Minibinder replacements against a DUF4194 domain-containing protein

The target is a DUF4194 domain-containing protein from Fermentibacteria bacterium.

Target sequence: MRWKDLPQKRELFERLRSGRHISMDESEMYRALSEHEDSFRDFFKSLGFSLIRHSRNFFYFEGTGSGTFSTRAAVFFFILVEWLSDQGNSVTESLFGQLTQVDKLPHLTRDRFRKYMLEAGIDSEDGLLTLLKRMDRLGFIHMEEERAFVFKTPAYRFLDLCNEIKAEETGEKND

Starting binder sequence: MNLYQQAVYAAMLKVVRRKYGSDLSNEEAREILEDIKKNDPEEADRLKEEGSYLVIETLAKEFS

All structures and binding effects described here are model predictions, and none is an experimental finding.

1. The first candidate is S52R, in binder helix 3, where the serine lies against target F78. Predicted engagement of the target intensifies sharply, and S52R is carried forward. The arginine packs on target R112 and Y116. Its long side chain probably covers surface that serine cannot reach, enough to outweigh the nearby positive charge of R112.

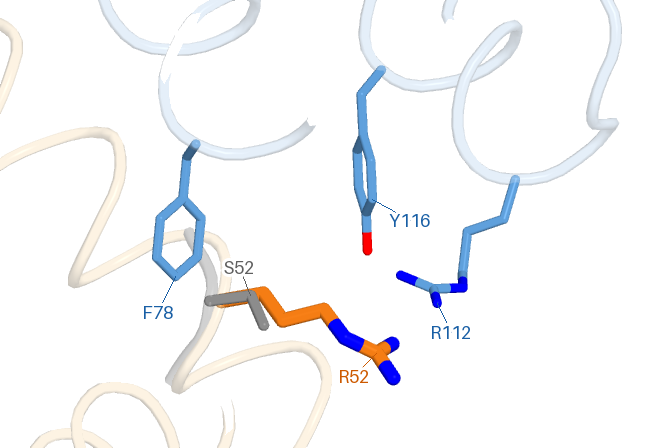
S52R near target F78, R112 and Y116, with the old side chain gray, the new one orange and target residues blue. These views use one predicted model apiece and draw its polar contacts as dashes; the text counts only contacts that most of the models share.

2. R52K replaces the arginine that rests on target R112 and Y116. With lysine, the modelled binder appears to bind much less tightly, so R52 stays. K52 turns to target F78 and forms a salt bridge with target E82. Positive charge alone is evidently insufficient, and arginine's broad, flat guanidinium group may suit the surface around Y116 better.

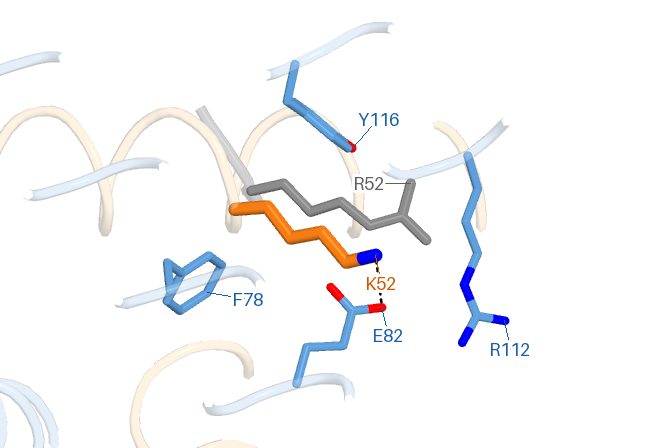
R52K with target F78, E82, R112 and Y116.

3. This candidate combines L3Y, E49S and S64R. In helix 1, L3 packs on target V81, V91, C162 and K166. In helix 3, E49 pairs with target K115 and hydrogen-bonds to Y116, while the backbone of terminal S64 bonds to target S70. Applied to the best design so far, the set is predicted to strongly disfavor binding and is dropped. Y3 leaves both valines, S49 has no steady contact, and R64 shifts to target G63 and G67. The lost hydrophobic packing and charge pair may both matter.

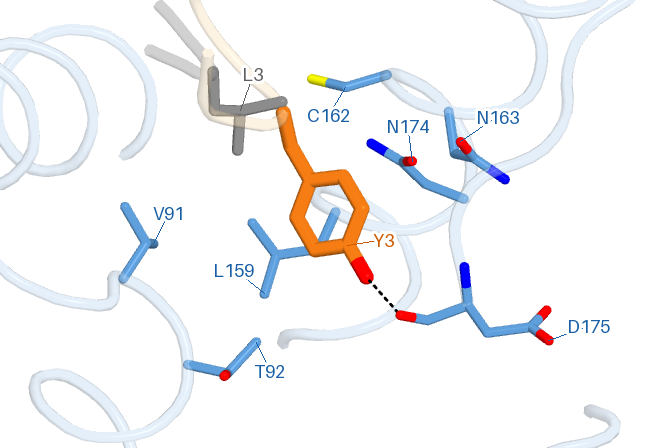
L3Y with target V91, C162, N163 and N174.

4. E49H alone changes the glutamate that meets target K115 and Y116. It makes for a much worse predicted binder and is not kept. Histidine only grazes Y116, and the salt bridge and hydrogen bond disappear. A mostly neutral ring is probably a poor substitute for a carboxylate paired with lysine in this design.

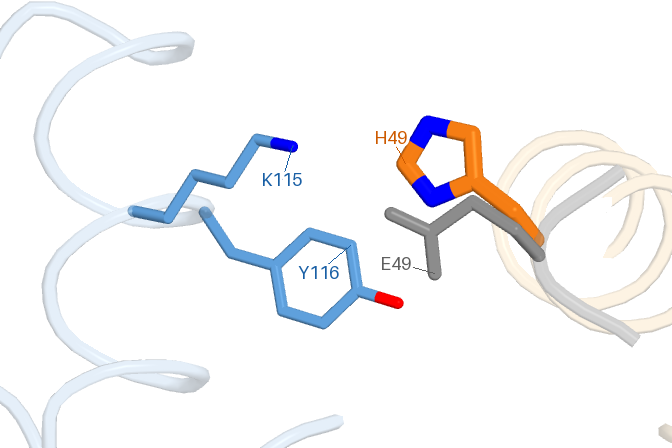
E49H with target K115 and Y116.

5. Next come Q6K, R52I and F63Y. Q6, in helix 1, touches target K166; R52 touches target R112 and Y116; and F63, at the end of helix 3, sits against target S70, F140, R157 and F158. Carrying all three, the binder is expected to be far weaker than the best design so far, which stands. K6 gains a salt bridge to target E172 but brings like charge close to K166. I52 packs on target F78 and Y116, and Y63 adds target G65 and F69. Repulsion and the missing arginine are plausible costs, though neither is isolated.

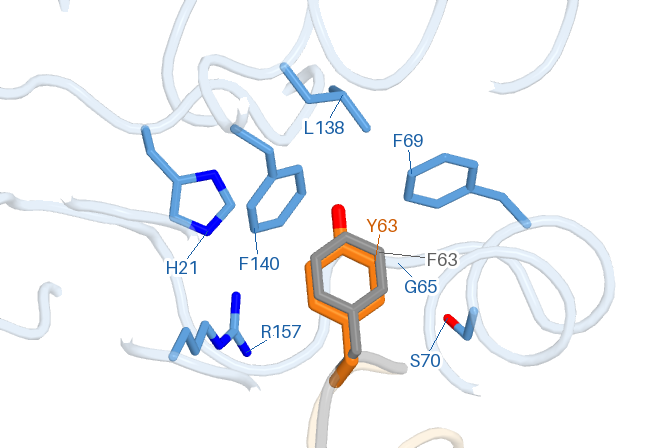
F63Y with target G65, F69, S70, F140 and R157.

6. A10L and E62I change a helix 1 alanine against target I165 and E169, and a helix 3 glutamate that touches target L161 and bonds through its backbone to R157. Computed engagement wanes, and the pair is discarded. L10 moves to target C162 and K166, while I62 keeps the backbone bond and packs on target R157, D160 and L161. Greasy side chains may gain little beside these charged residues.

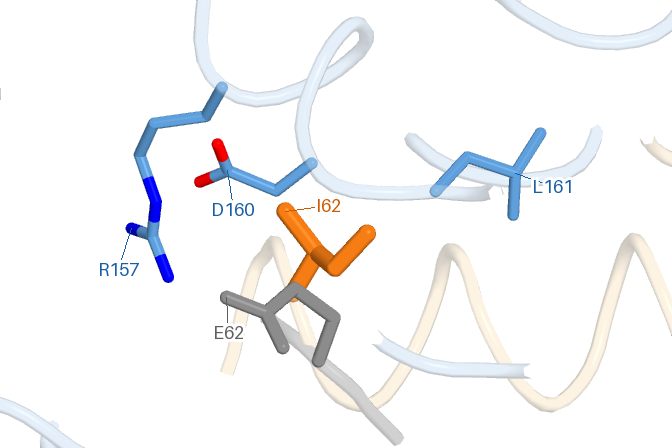
E62I with target R157, D160 and L161.

7. N2W replaces the asparagine just before helix 1, which packs on target S85 and hydrogen-bonds to its backbone. With tryptophan, the binder appears in the model to bind far less tightly, so N2 remains. W2 finds no stable partner, and binder R52 also loses target R112 and Y116. This polar edge seems to suit a small hydrogen-bonding group better than a bulky ring.

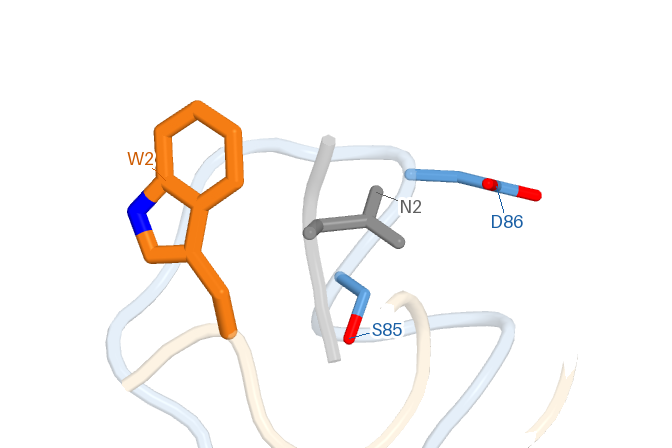
N2W with target S85 and D86.

8. This candidate carries A7I and L59F. A7, in helix 1, only brushes target F78, C162, I165 and K166, while L59, in helix 3, packs on target A74, F78, F158, L161 and C162. The pair is predicted to favor binding, and both are carried forward. I7 now packs on F78, C162 and I165, and F59 keeps the leucine's partners. Fuller occupation of this hydrophobic surface is the likely benefit, even though binder E49 loses its salt bridge to target K115.

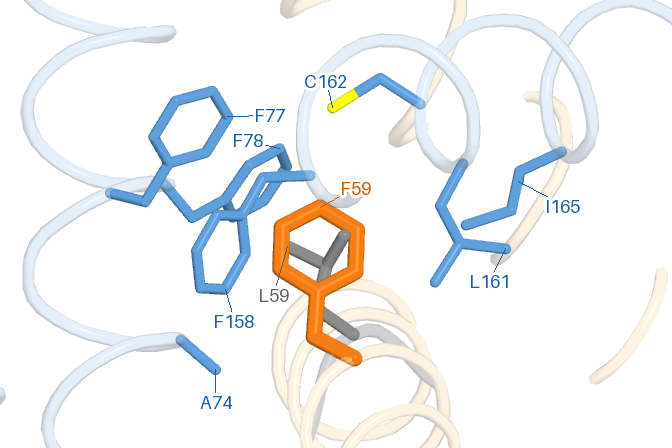
L59F with target A74, F78, F158, L161 and C162.

9. N26Y, V55G and F63W are tested together. N26, in helix 2, skims target E168 and E169; V55, in helix 3, packs on target F78 and I165; and F63 contacts target G65, S70, F140, R157 and F158. They make for a much worse modelled binder, and none is retained. Y26 reaches target T170, G55 hardly meets F78, and W63 loses G65 and R157 while adding target F69 and A73. Glycine removes packing and tends to destabilize helices, so it is a likely contributor.

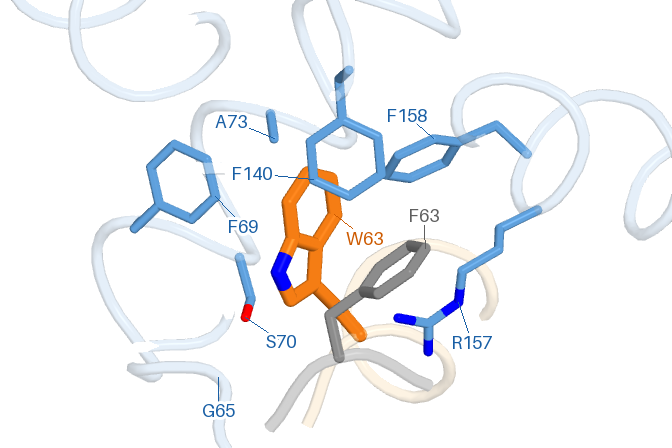
F63W with target F69, S70, A73, F140 and F158.

10. L3D, Y4E and R52M come next. L3 touches target V91, and R52 touches target F78 and Y116. Y4, in helix 1, packs on target F78, V81 and E82 and hydrogen-bonds to E82 and S85. The prediction is a far weaker binder than the best design so far, and the set is dropped. M52 keeps both packing partners, but D3 has no steady contact and E4 loses all of the tyrosine's. Two carboxylates probably fit badly on a hydrophobic patch bordered by acidic E82.

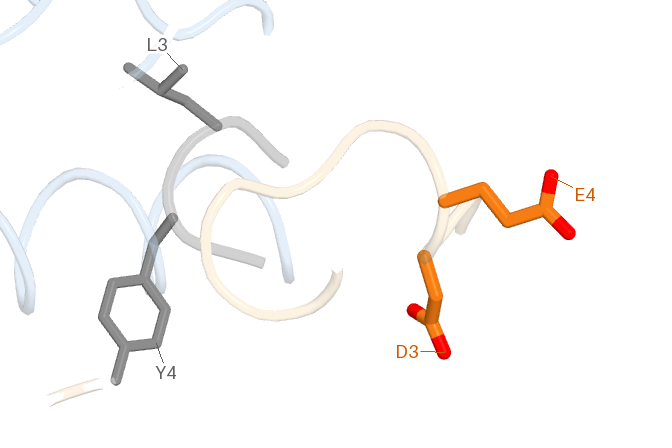
Y4E and L3D, with the old binder laid onto the new pose and no target residue close enough to draw.

11. A10S and K19E both lie in helix 1, where A10 touches target I165 and E169 and K19 has no steady target contact. Predicted engagement persists about unchanged, and neither is adopted. S10 keeps the packing and adds a hydrogen bond to the I165 backbone, while E19 remains unengaged. The new bond may merely repay the cost of taking a hydroxyl out of water.

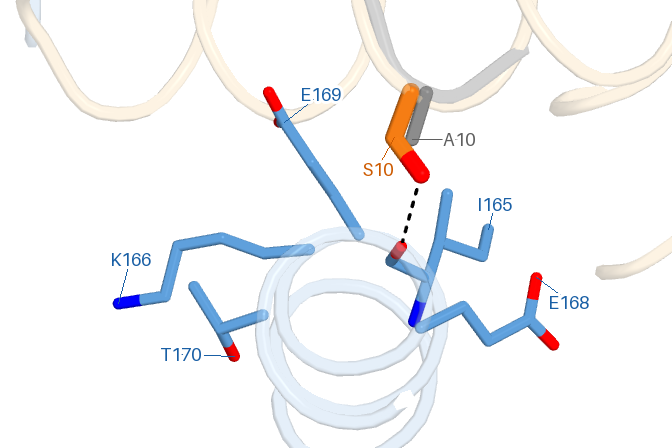
A10S with target I165, K166 and E169.

12. This candidate has S22E and D23G in the loop after helix 1, plus E43L in helix 3. None of the old residues steadily touches the target. With these replacements, the modelled binder appears to bind more tightly, and all three are carried forward. The new residues make no steady contact either, so direct contacts do not explain the result. Elsewhere, binder R52 gains a salt bridge to target E119, V55 reaches target F158, and I56 reaches target T71. A subtle change in the binder's shape may be responsible.

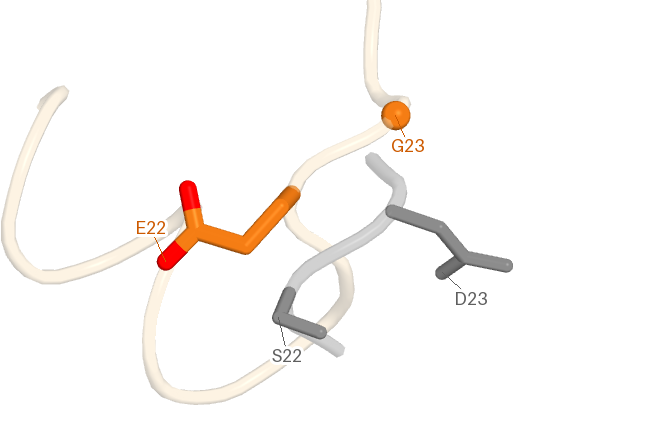
S22E and D23G, with no target residue close enough to draw.

13. I7F and V8Q alter neighbors in helix 1 that both pack on target F78, with I7 also touching target C162. The pair is computed to be roughly binding-neutral and is not adopted. F7 extends to target V81, N163 and K166, while Q8 loses F78. A gain and a loss may cancel, or both may be small.

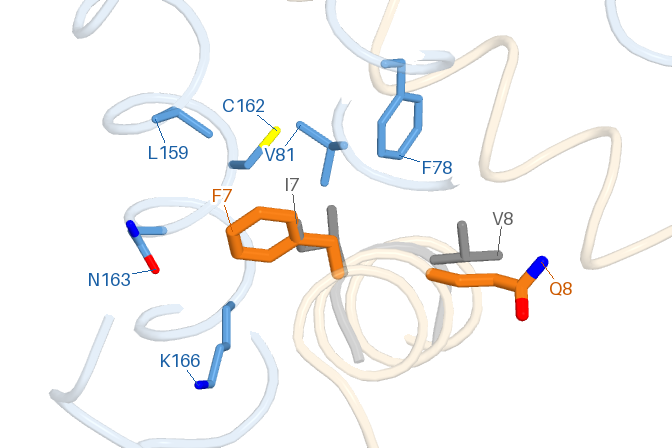
I7F and V8Q with target F78, V81, C162, N163 and K166.

14. R52Y and E62K change the arginine that packs on target F78 and Y116 and pairs with E119, and a glutamate now only grazing target R157 and L161. They make for a worse predicted binder and are discarded. Y52 preserves the packing without the salt bridge, and K62 packs on L161. Losing that bridge, or putting positive charge near R157, could account for the decline.

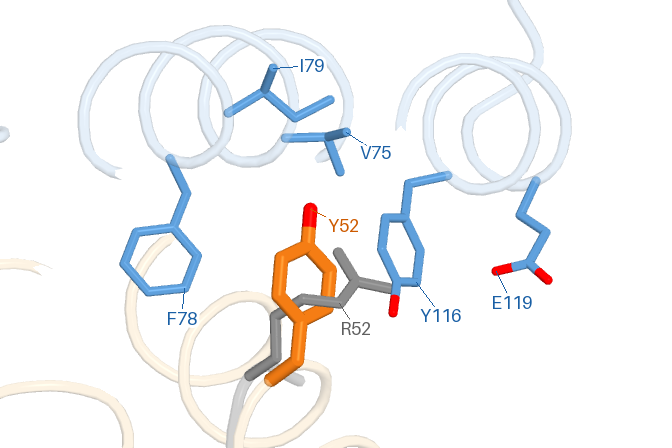
R52Y with target F78, Y116 and E119.

15. I7E, R52S and F59L are combined. I7 touches target F78 and C162, R52 touches target F78, Y116 and E119, and F59 touches target A74, R157, F158 and L161. Carrying them, the binder is expected to be much weaker than the best design so far, which stands. The pose shifts: E7 leaves the hydrophobic patch and lies near the like charge of target E169, S52 bonds to Y116 but loses E119, and L59 keeps only L161. The new charge and the loss of arginine are both plausible causes.

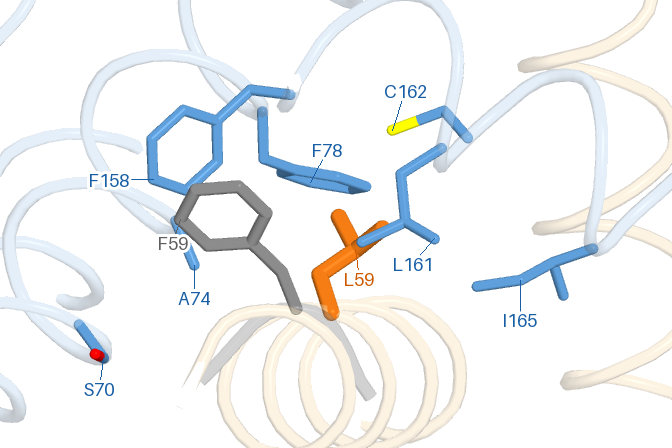
F59L with target A74, F78, F158 and L161.

16. Here F59L accompanies E49Q. F59 packs on target A74, R157, F158 and L161, while E49 now only hydrogen-bonds to target Y116. Modelled engagement stays about the same, and neither is adopted. Q49 has no steady contact, and L59 packs on A74, F158, L161 and target C162. Leucine therefore seems adequate, pointing to the other replacements in candidate 15. E49 may matter less here because its salt bridge to target K115 is already absent.

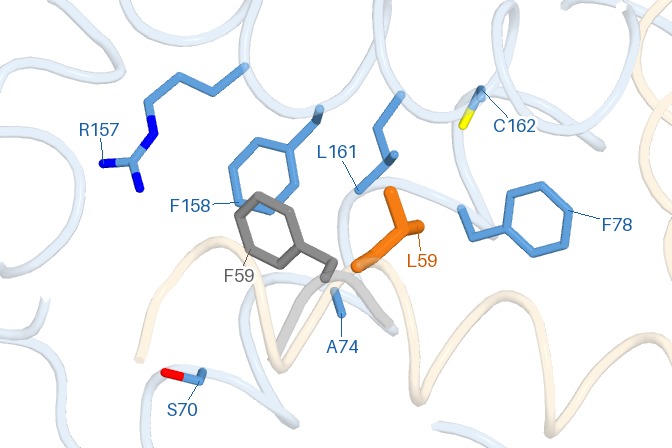
F59L with target A74, R157, F158, L161 and C162.

17. This candidate has Y4Q, A11L and F63Y. Y4 contacts target F78, V81, E82 and S85; A11, in helix 1, skims target I165; and F63 packs on target H21, G65, F69, S70, F140 and R157. With the three, the binder appears to bind less tightly in the prediction, and they are dropped. Q4 keeps the hydrogen bonds but loses F78, as does binder I7. L11 packs on I165, and Y63 trades H21 and F69 for target A73 and F158. Thinner coverage of F78 is one possible cause.

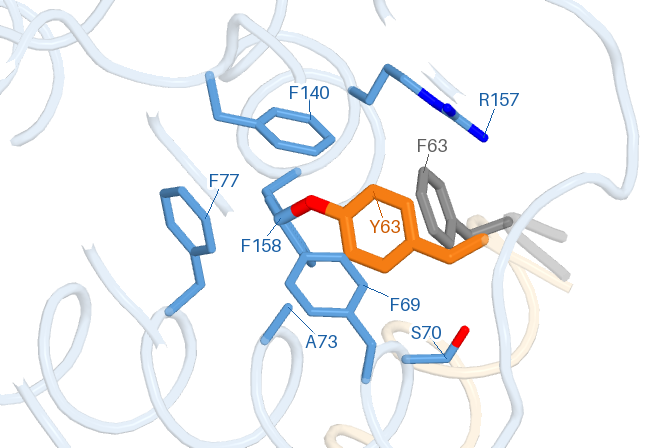
F63Y with target F69, S70, A73, F140, R157 and F158.

18. Q6V and F59Y replace the glutamine on target K166 and the phenylalanine among target A74, R157, F158 and L161. The pair is predicted to disfavor binding heavily and is not kept. V6 adds target E169 and T170. Y59 packs on target A74, F78, L161 and C162 but loses R157 and F158, and binder I7 and V8 both lose F78. The tyrosine hydroxyl may crowd a nonpolar site where it finds no hydrogen bond.

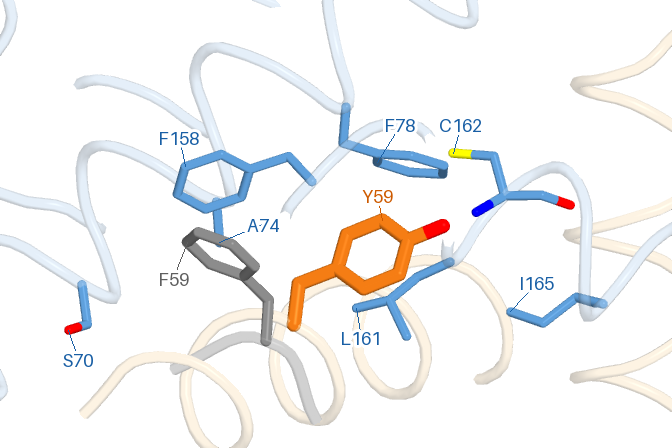
F59Y with target A74, F78, F158, L161 and C162.

19. F59Y is joined by A10L and R17N. F59 has the same partners as before, A10 packs on target I165 and K166, and R17, in helix 1, forms a salt bridge with target E169. The set makes for a far worse computed binder and is discarded. L10 adds E169, N17 loses the bridge, and Y59 again leaves target F158 as binder I7 and V8 leave target F78. The repeated pattern implicates tyrosine, although it is never tested alone.

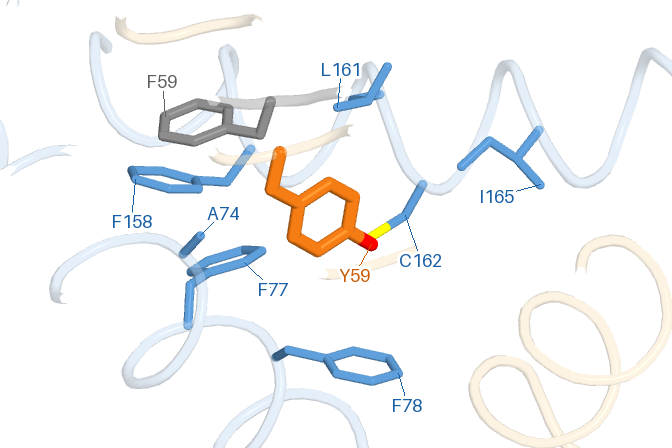
F59Y with target A74, F77, F78, F158 and L161.

The best design overall is candidate 12, carrying A7I, S22E, D23G, E43L, S52R and L59F. It is predicted to bind far better than the starting design, with a confidently modelled interface.

Final binder sequence: MNLYQQIVYAAMLKVVRRKYGEGLSNEEAREILEDIKKNDPELADRLKEEGRYLVIETFAKEFS

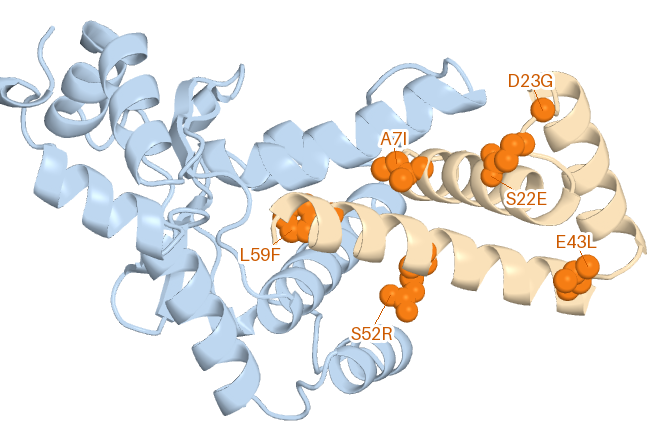
The final complex, with the target pale blue, the binder pale orange and side chains that differ from the start shown as orange spheres.

The predictions favor a binder that covers the target's hydrophobic helical surface around A74, F78, F158, L161, C162 and I165, using helices 1 and 3. That means tyrosine at binder position 4, a sizable hydrophobe at 7, valine at 55, and phenylalanine or leucine at 59. Binder F63 extends the packing toward target F140 and R157.

At the edges, the clearest preferences are arginine at binder position 52, beside target Y116 and E119, and asparagine at 2, beside target S85. Position 10 tolerates small alanine or serine, and binder K14 and R17 complement target E169. The loop replacements and E43L are favored as a group, without a direct contact to explain them.

The predictions argue against W2, H49 and K52 in the binder, each tested alone. On the less certain evidence of combined replacements, they also discourage acids at 3, 4 and 7, leucine at 10, glycine at 55, tyrosine at 59, and rings larger than phenylalanine at 63.